Side-chain swaps in a minibinder against a plasmid stabilization protein

The target was a plasmid stabilization protein from Cyanophyceae.

Target sequence: MSNYSLTDQAIEDINEICDYLSNFNLDSATEFLNSIENKCQFLAQFPNMGRSYAELLPELRGISVNPYIIFYRLIKDDVEIIRVVNGYRNIESLFSESDI

Starting binder sequence: NNMSKKGQKKLEELLGIFRKARRLVIYYAIKAPGGNPELKKLAEEGIDELEKAEKLFKRAMAGELSEEILEELEKILKRIDELLEKMEKKAAE

Predicted starting complex, target first:
Amino acid sequence: MSNYSLTDQAIEDINEICDYLSNFNLDSATEFLNSIENKCQFLAQFPNMGRSYAELLPELRGISVNPYIIFYRLIKDDVEIIRVVNGYRNIESLFSESDI
Amino acid sequence: NNMSKKGQKKLEELLGIFRKARRLVIYYAIKAPGGNPELKKLAEEGIDELEKAEKLFKRAMAGELSEEILEELEKILKRIDELLEKMEKKAAE
Repeated sequence: MSNYSLTDQAIEDINEICDYLSNFNLDSATEFLNSIENKCQFLAQFPNMGRSYAELLPELRGISVNPYIIFYRLIKDDVEIIRVVNGYRNIESLFSESDI
Repeated sequence: NNMSKKGQKKLEELLGIFRKARRLVIYYAIKAPGGNPELKKLAEEGIDELEKAEKLFKRAMAGELSEEILEELEKILKRIDELLEKMEKKAAE
């Protein structure tokens, strides 16, 4: 069975979203966290179910947890979660800047 | 029975502590999946305690502030601090 991992930036993304949601109520943050975990576990079993975002970065894929997009790639059938971002934002700028 | 200015100042102090603890518990909850079941269990316990504290903070802010609520909040925050120490240790292993 495939596994998944989170990059440091993906952890930061999720934590920022949870912190924002927690200011309304803790349940909103924990529901989001459960949704992310469930979707990541789903991707570990079915890694090709997300669509390709290769136009942004080679081998990049993404799947929605509305209104967010989980961006990931595959490393020998394991799933590496790269970013978790609001899908209504300009996501091209996240990947078009230099690697610094 | 409503509290003095000291009671309100104490509530604000505890709320600051709560928000910092909440961020850390959630951080460990994010990191726990995928092979650290002891950390996951500790993070889930921390979330349960945060939930109890949140309910008391909401009651206190809605006008139900009392010495009993402040004492219970302090107990819950102490338990969360103890859980965070355990989470930090497990995350480092």

All structures here were computed models, and all binding outcomes were predictions drawn from them rather than measurements.

1. The first trial swapped I to S at position 30, in the binder's first helix, where isoleucine rested against target I11, I14 and N15. The swap was predicted to weaken binding greatly, so the starting design remained the parent sequence, the best so far and the basis for the next trial. The variant could not be placed reliably on the target. A small, polar serine was probably a poor cover for this largely nonpolar patch.

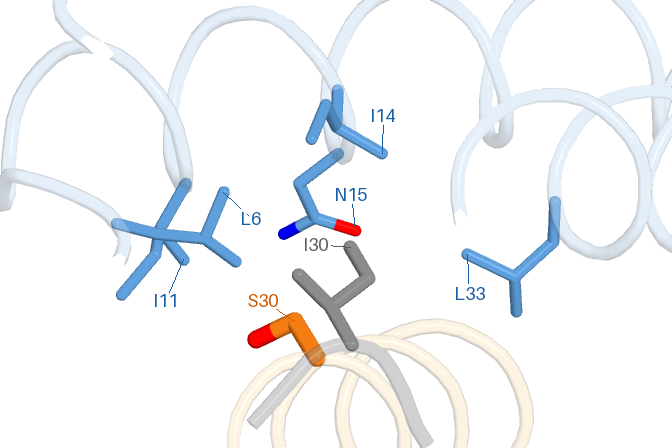
I to S at position 30, overlaid on the parent's pose, with the old side chain in gray, the new one in orange and target L6, I11, I14, N15 and L33 in blue. Throughout, dashed lines are the polar contacts of just the one model drawn; the description keeps to bonds found in a majority of the models.

2. In the binder's second helix, the swap was E to K at position 51. The glutamate had touched target L26 and sat close to the similarly charged D27. Binding was predicted to strengthen by a large margin, and the variant became the parent sequence. The lysine still touched target L26 and formed a salt bridge with D27, while binder L50 also reached target L26. Replacing charge repulsion with attraction was the likely benefit.

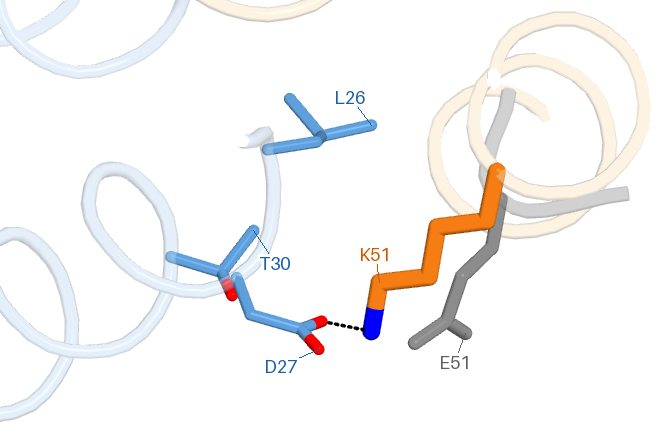
E to K at position 51, beside target L26, D27 and T30.

3. Three first-helix swaps came together: R to E at position 22, R to S at position 23 and P to V at position 33. Binder R22 had formed a salt bridge with target D19, hydrogen-bonded to N23 and the S22 backbone, and leaned on S22 and L26. Binder R23 had paired with target E12 and D19 and touched N15, while binder P33 met target E37. The set was predicted to weaken binding sharply and was dropped. No dependable arrangement emerged. Losing both arginines beside an acidic surface plausibly hurt, though no single swap could be blamed.

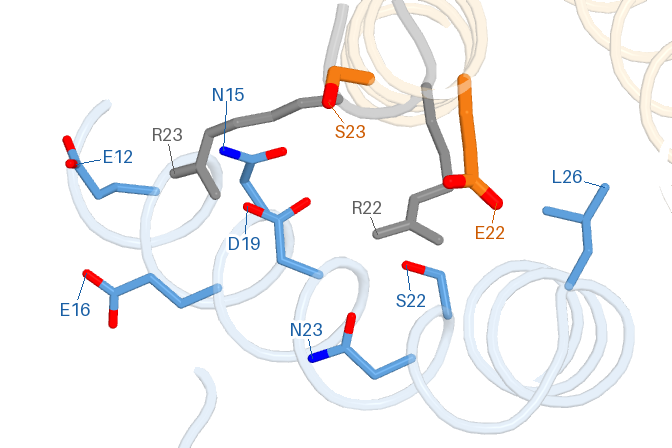
R to E at position 22 and R to S at position 23, near target E12, N15, D19, S22 and N23.

4. Next came A to M at position 29, a first-helix site that only grazed target L33. This was predicted to weaken binding, and the parent sequence stayed. Methionine did settle against target L33, so the contacts alone did not explain the loss.

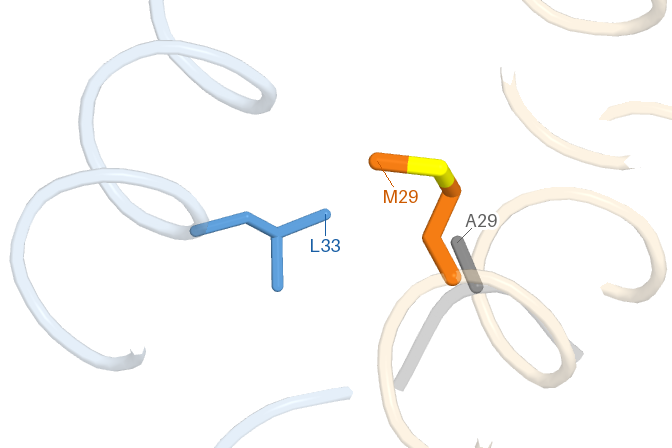
A to M at position 29, beside target L33.

5. This trial combined N to E at position 2, R to F at position 22 and I to V at position 26. Binder N2 had no lasting target contact, R22 held its polar links to target D19, S22 and N23, and binder I26, in the first helix, touched target C18. The prediction was for much weaker binding, and none was kept. Binder E2 stayed off the interface, F22 lay against target C18, A29 and T30, and binder V26 met target L33. Elsewhere, binder R19, I30 and P33 gained target N23, L6 and Y4, respectively, while binder I30, I47 and L50 lost target N15, T30 and L26. Such scattered changes suggested that the whole binder had shifted.

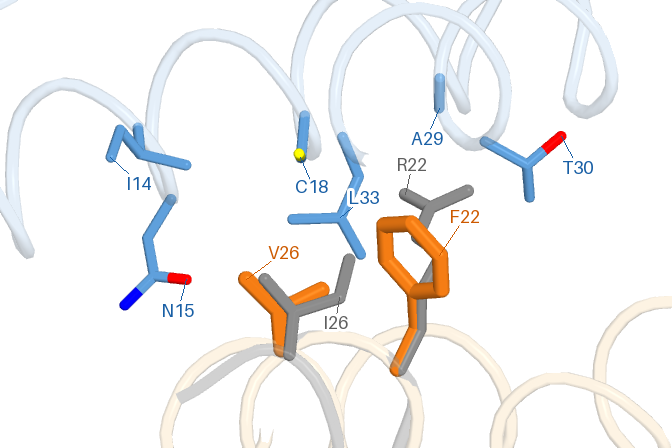
R to F at position 22 and I to V at position 26, with the parent overlaid on the new pose, near target I14, N15, C18, A29, T30 and L33.

6. R to F at position 22 was then made alone, replacing the arginine that bonded to target D19, S22 and N23. It was predicted to weaken binding severely and was set aside. The ring touched target C18, D19, S22, L26 and A29, but binder Y27, I30 and L50 lost their respective contacts with target I11, L33 and L26. Nonpolar contact apparently could not replace the salt bridge and hydrogen bonds.

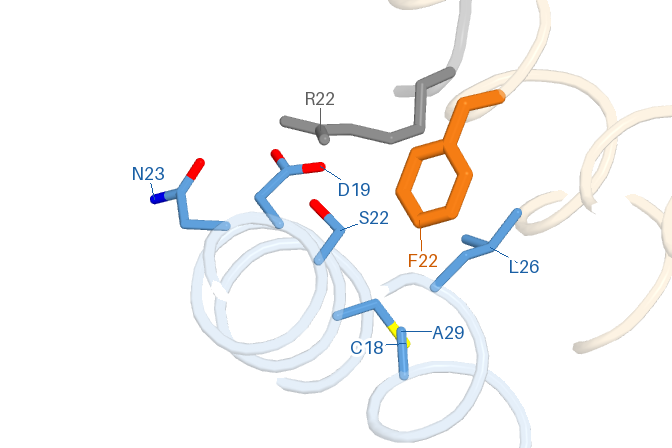
R to F at position 22, among target C18, D19, S22, N23, L26 and A29.

7. The swap R to H at position 23 replaced the arginine that paired with target E12 and D19 and rested on N15. Predicted binding was essentially unchanged, and the parent sequence was retained. Histidine hydrogen-bonded to target N15 and D19, while binder R22 lost its salt bridge and binder E54 lost contact with target N25. The new hydrogen bonds may have offset these losses.

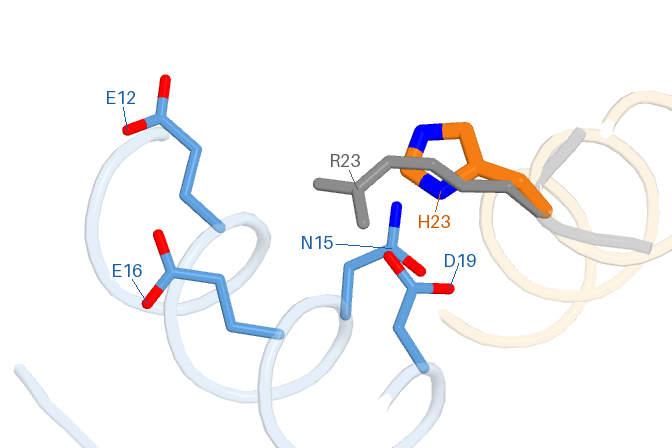
R to H at position 23, facing target E12, N15, E16 and D19.

8. The second helix received K to L at position 40, E to W at position 54 and K to F at position 58. Binder K40 had formed a salt bridge with target E37. Binder E54 had touched target N25 and L26 and hydrogen-bonded to the latter's backbone, while binder K58 just brushed target F24 and N25. Together the swaps were predicted to weaken binding greatly, and they were discarded. The binder's placement became uncertain, perhaps because these hydrophobic side chains could not reproduce the polar links.

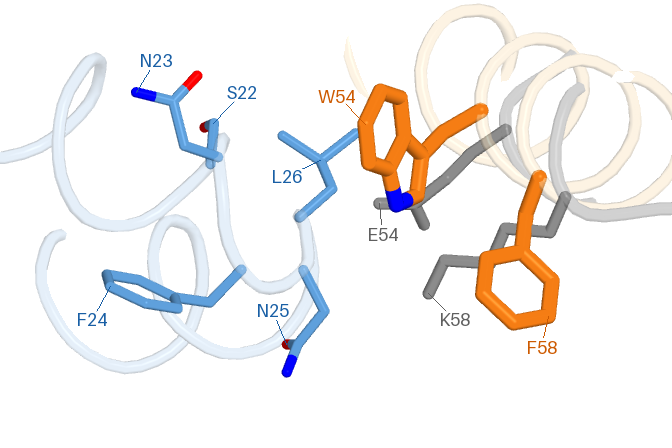
E to W at position 54 and K to F at position 58, near target F24, N25 and L26.

9. In the first helix, I to F at position 26 replaced a side chain that touched only target C18. The swap was predicted to strengthen binding and joined K51 in the parent sequence. Phenylalanine reached target C18, L26, A29, T30 and L33. Binder K31 also gained contact with target I11, although binder L50 left target L26. The broad ring probably filled a mostly nonpolar hollow that isoleucine had left partly empty.

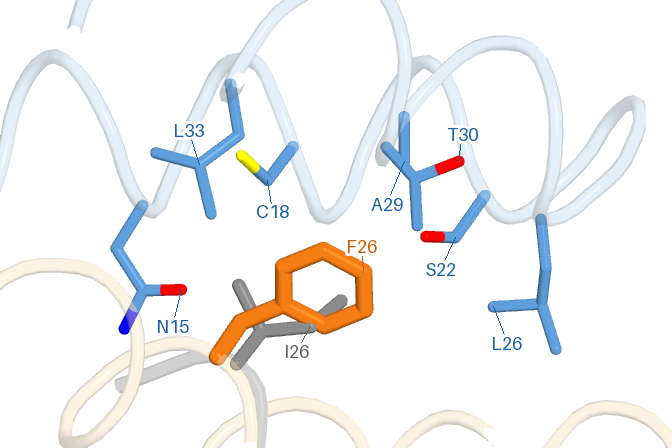
I to F at position 26, among target C18, L26, A29, T30 and L33.

10. This trial made the swap R to W at position 23, where arginine had salt bridges to target E12 and D19 and a backbone hydrogen bond with N15. Binding was predicted to weaken markedly, so the parent sequence stood. The modeled complex was too uncertain to supply new contacts. Since histidine had been tolerated, fitting the bulky ring into this version of the interface may have been a greater problem than losing the charge.

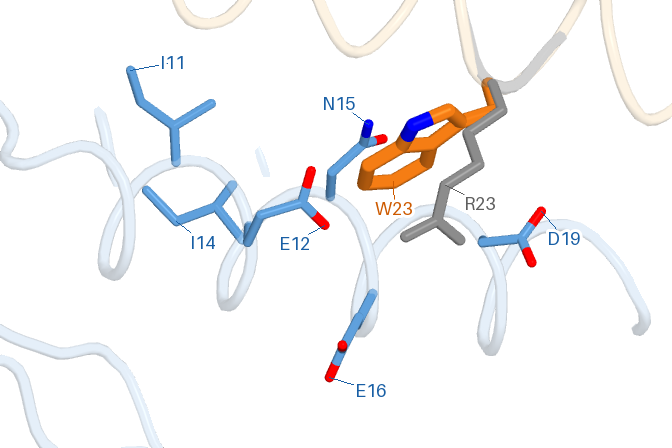
R to W at position 23, overlaid on the parent's pose, near target E12, N15, E16 and D19.

11. Three first-helix swaps followed: F to L at position 26, A to I at position 29 and I to V at position 30. Binder F26 had spanned the hollow between target C18 and L33, binder A29 had skimmed target L33 and E37, and binder I30 had covered target I11, I14, N15 and L33. The combination was predicted to weaken binding substantially and was not kept. The new leucine reached only target L26 and A29, the isoleucine met L33, and the valine lost N15. Among other shifts, binder K31 and P33 lost target I11 and E37, respectively. Poorer filling at positions 26 and 30 was a plausible cause, though added bulk at 29 could have contributed.

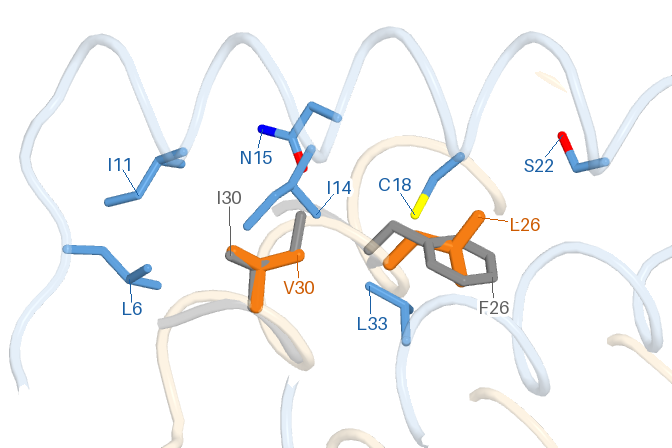
F to L at position 26 and I to V at position 30, near target I11, I14, N15, C18 and L33.

12. R to F at position 22 was tried with binder F26 now present. The arginine still bonded to target D19, S22 and N23 and touched L26. A large weakening of binding was predicted, and the parent sequence was unchanged. The ring lay against target C18, D19, S22 and L26. No contacts were lost elsewhere this time, pointing more directly to the missing polar bonds.

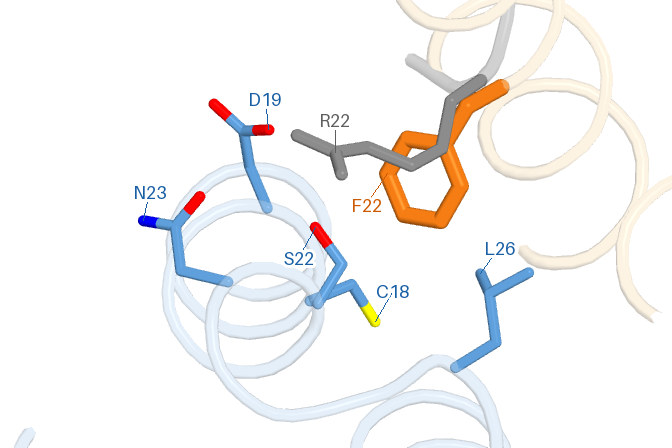
R to F at position 22, beside target C18, D19, S22, N23 and L26.

13. The swap R to E at position 22 reversed the charge of the residue paired with target D19. It was predicted to weaken binding heavily and was dropped. Glutamate hydrogen-bonded to target S22 and touched L26, but brought a negative charge close to D19. Repulsion probably added to the cost of losing the salt bridge.

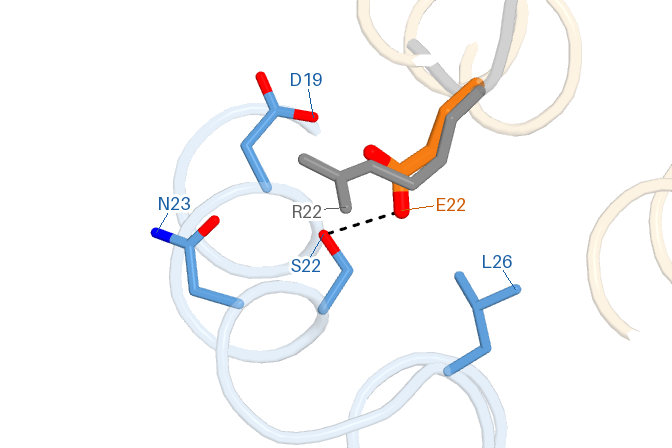
R to E at position 22, beside target D19, S22, N23 and L26.

14. With R to M at position 22, a flexible, uncharged chain replaced the arginine linked to target D19, S22 and N23. Predicted binding weakened greatly, and arginine stayed. Methionine preserved the packing against target S22 and L26 but made none of the polar bonds, and binder K31 lost target I11. A long side chain was apparently insufficient without arginine's charged, hydrogen-bonding tip.

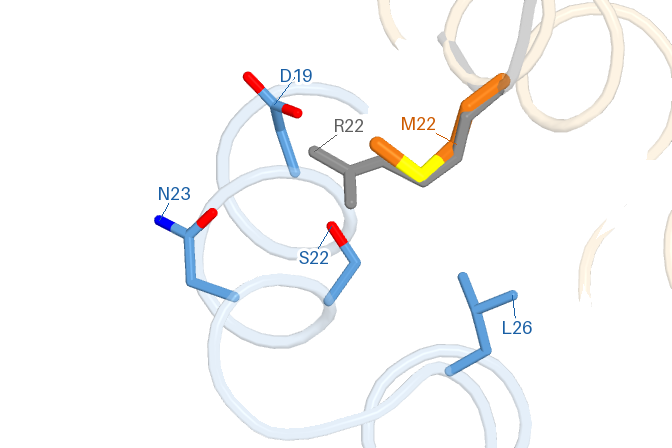
R to M at position 22, beside target D19, S22, N23 and L26.

15. Back in the second helix, K to F at position 51 replaced the lysine that touched target L26 and paired with D27. The swap was predicted to leave binding about level, so K51 remained. The ring contacted target L26, D27 and T30, while binder I47 lost target T30. Packing may have compensated for the salt bridge, or much of the gain in trial 2 may have come simply from removing glutamate.

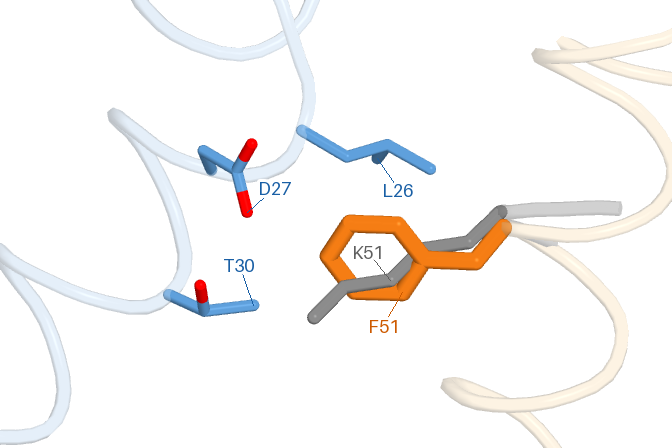
K to F at position 51, beside target L26, D27 and T30.

16. This trial joined R to F at position 22, I to S at position 30 and K to R at position 51. The old residues had engaged, respectively, the target's D19 region, its I11 and I14 patch, and its L26 and D27. The trio was predicted to weaken binding steeply and was discarded. It gave no trustworthy placement. The first two swaps had each been costly alone and likely accounted for the result, leaving the effect of R51 unknown.

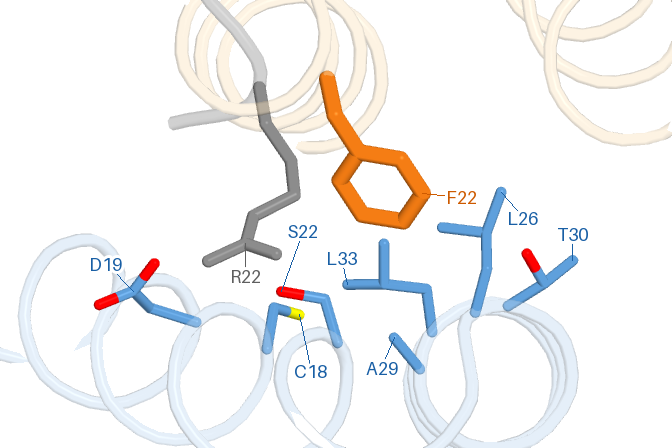
R to F at position 22, near target C18, D19, S22, L26, A29, T30 and L33.

17. I to S at position 30 was made alone on the current parent sequence, where isoleucine covered target I11, I14, N15 and L33. Binding was predicted to become far weaker, and I30 was retained. Serine touched only target I14. Binder G34 gained a backbone hydrogen bond with target Y4, but binder R22 lost its salt bridge, Y27 its contact with target I11, and binder E54 its bond to the target L26 backbone. The isoleucine thus seemed to help seat the wider interface.

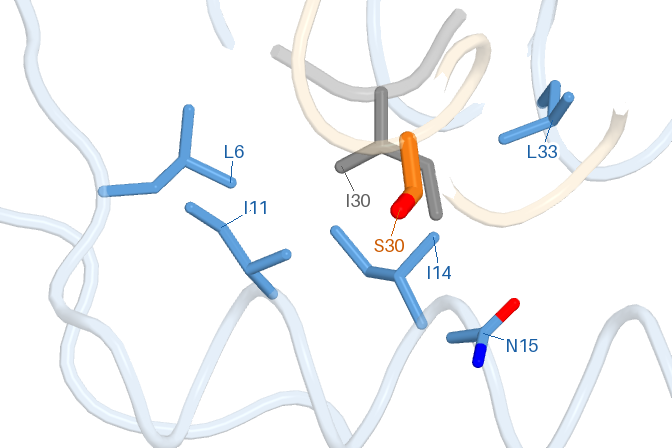
I to S at position 30, among target L6, I11, I14, N15 and L33.

18. The swaps here were R to W at position 23, P to M at position 33 and G to P at position 34. Binder R23 had bonded to target E12, N15 and D19, and binder P33 had touched target E37. Binder G34, in the loop after the first helix, had no stable contact. The set was predicted to strengthen binding and became the parent sequence. Tryptophan kept the backbone hydrogen bond with target N15 and lay along N15, E16 and D19. Methionine touched target L33 and E37 and made a backbone hydrogen bond with Y4, while the new proline rested on target Y4 and L6. Binder K31 lost target I11. Since W23 alone had fared poorly, the new contacts with the target's strand may have outweighed its cost or helped it fit, but no swap could be credited individually.

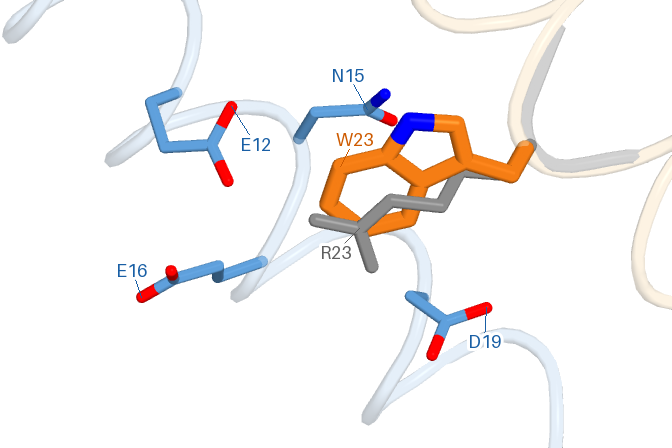
R to W at position 23, facing target E12, N15, E16 and D19.

The best design overall came from trial 18 and differed from the start by W23, F26, M33, P34 and K51. It was predicted to bind far more strongly than the starting design, with a confidently modeled interface.

Final binder sequence: NNMSKKGQKKLEELLGIFRKARWLVFYYAIKAMPGNPELKKLAEEGIDELKKAEKLFKRAMAGELSEEILEELEKILKRIDELLEKMEKKAAE

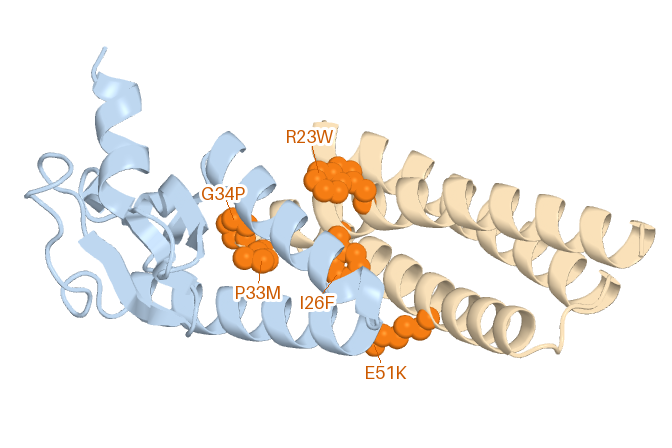
The whole final complex, with the target in pale blue, the binder in pale orange and the side chains that differ from the start as orange spheres.

The predictions favored a binder anchored by three first-helix positions. Position 22 called for arginine, bonding to target D19, S22 and N23. Position 26 did best with an aromatic ring in the hollow lined by target C18, L26, A29, T30 and L33. Position 30 favored hydrophobic isoleucine over target I11 and I14.

Around that core, lysine and phenylalanine did about equally well at binder position 51, opposite target D27. Position 23 accepted arginine or histidine, while tryptophan was favored only alongside binder M33 and P34, which reached the target's strand at Y4 and L6. Binder K40 and E54 supplied polar links to target E37 and the L26 backbone, though neither was tested alone. The predictions argued against acidic residues facing target D19 or D27, nonpolar replacements for binder R22, serine at position 30, added bulk at position 29, and making positions 40, 54 and 58 hydrophobic together.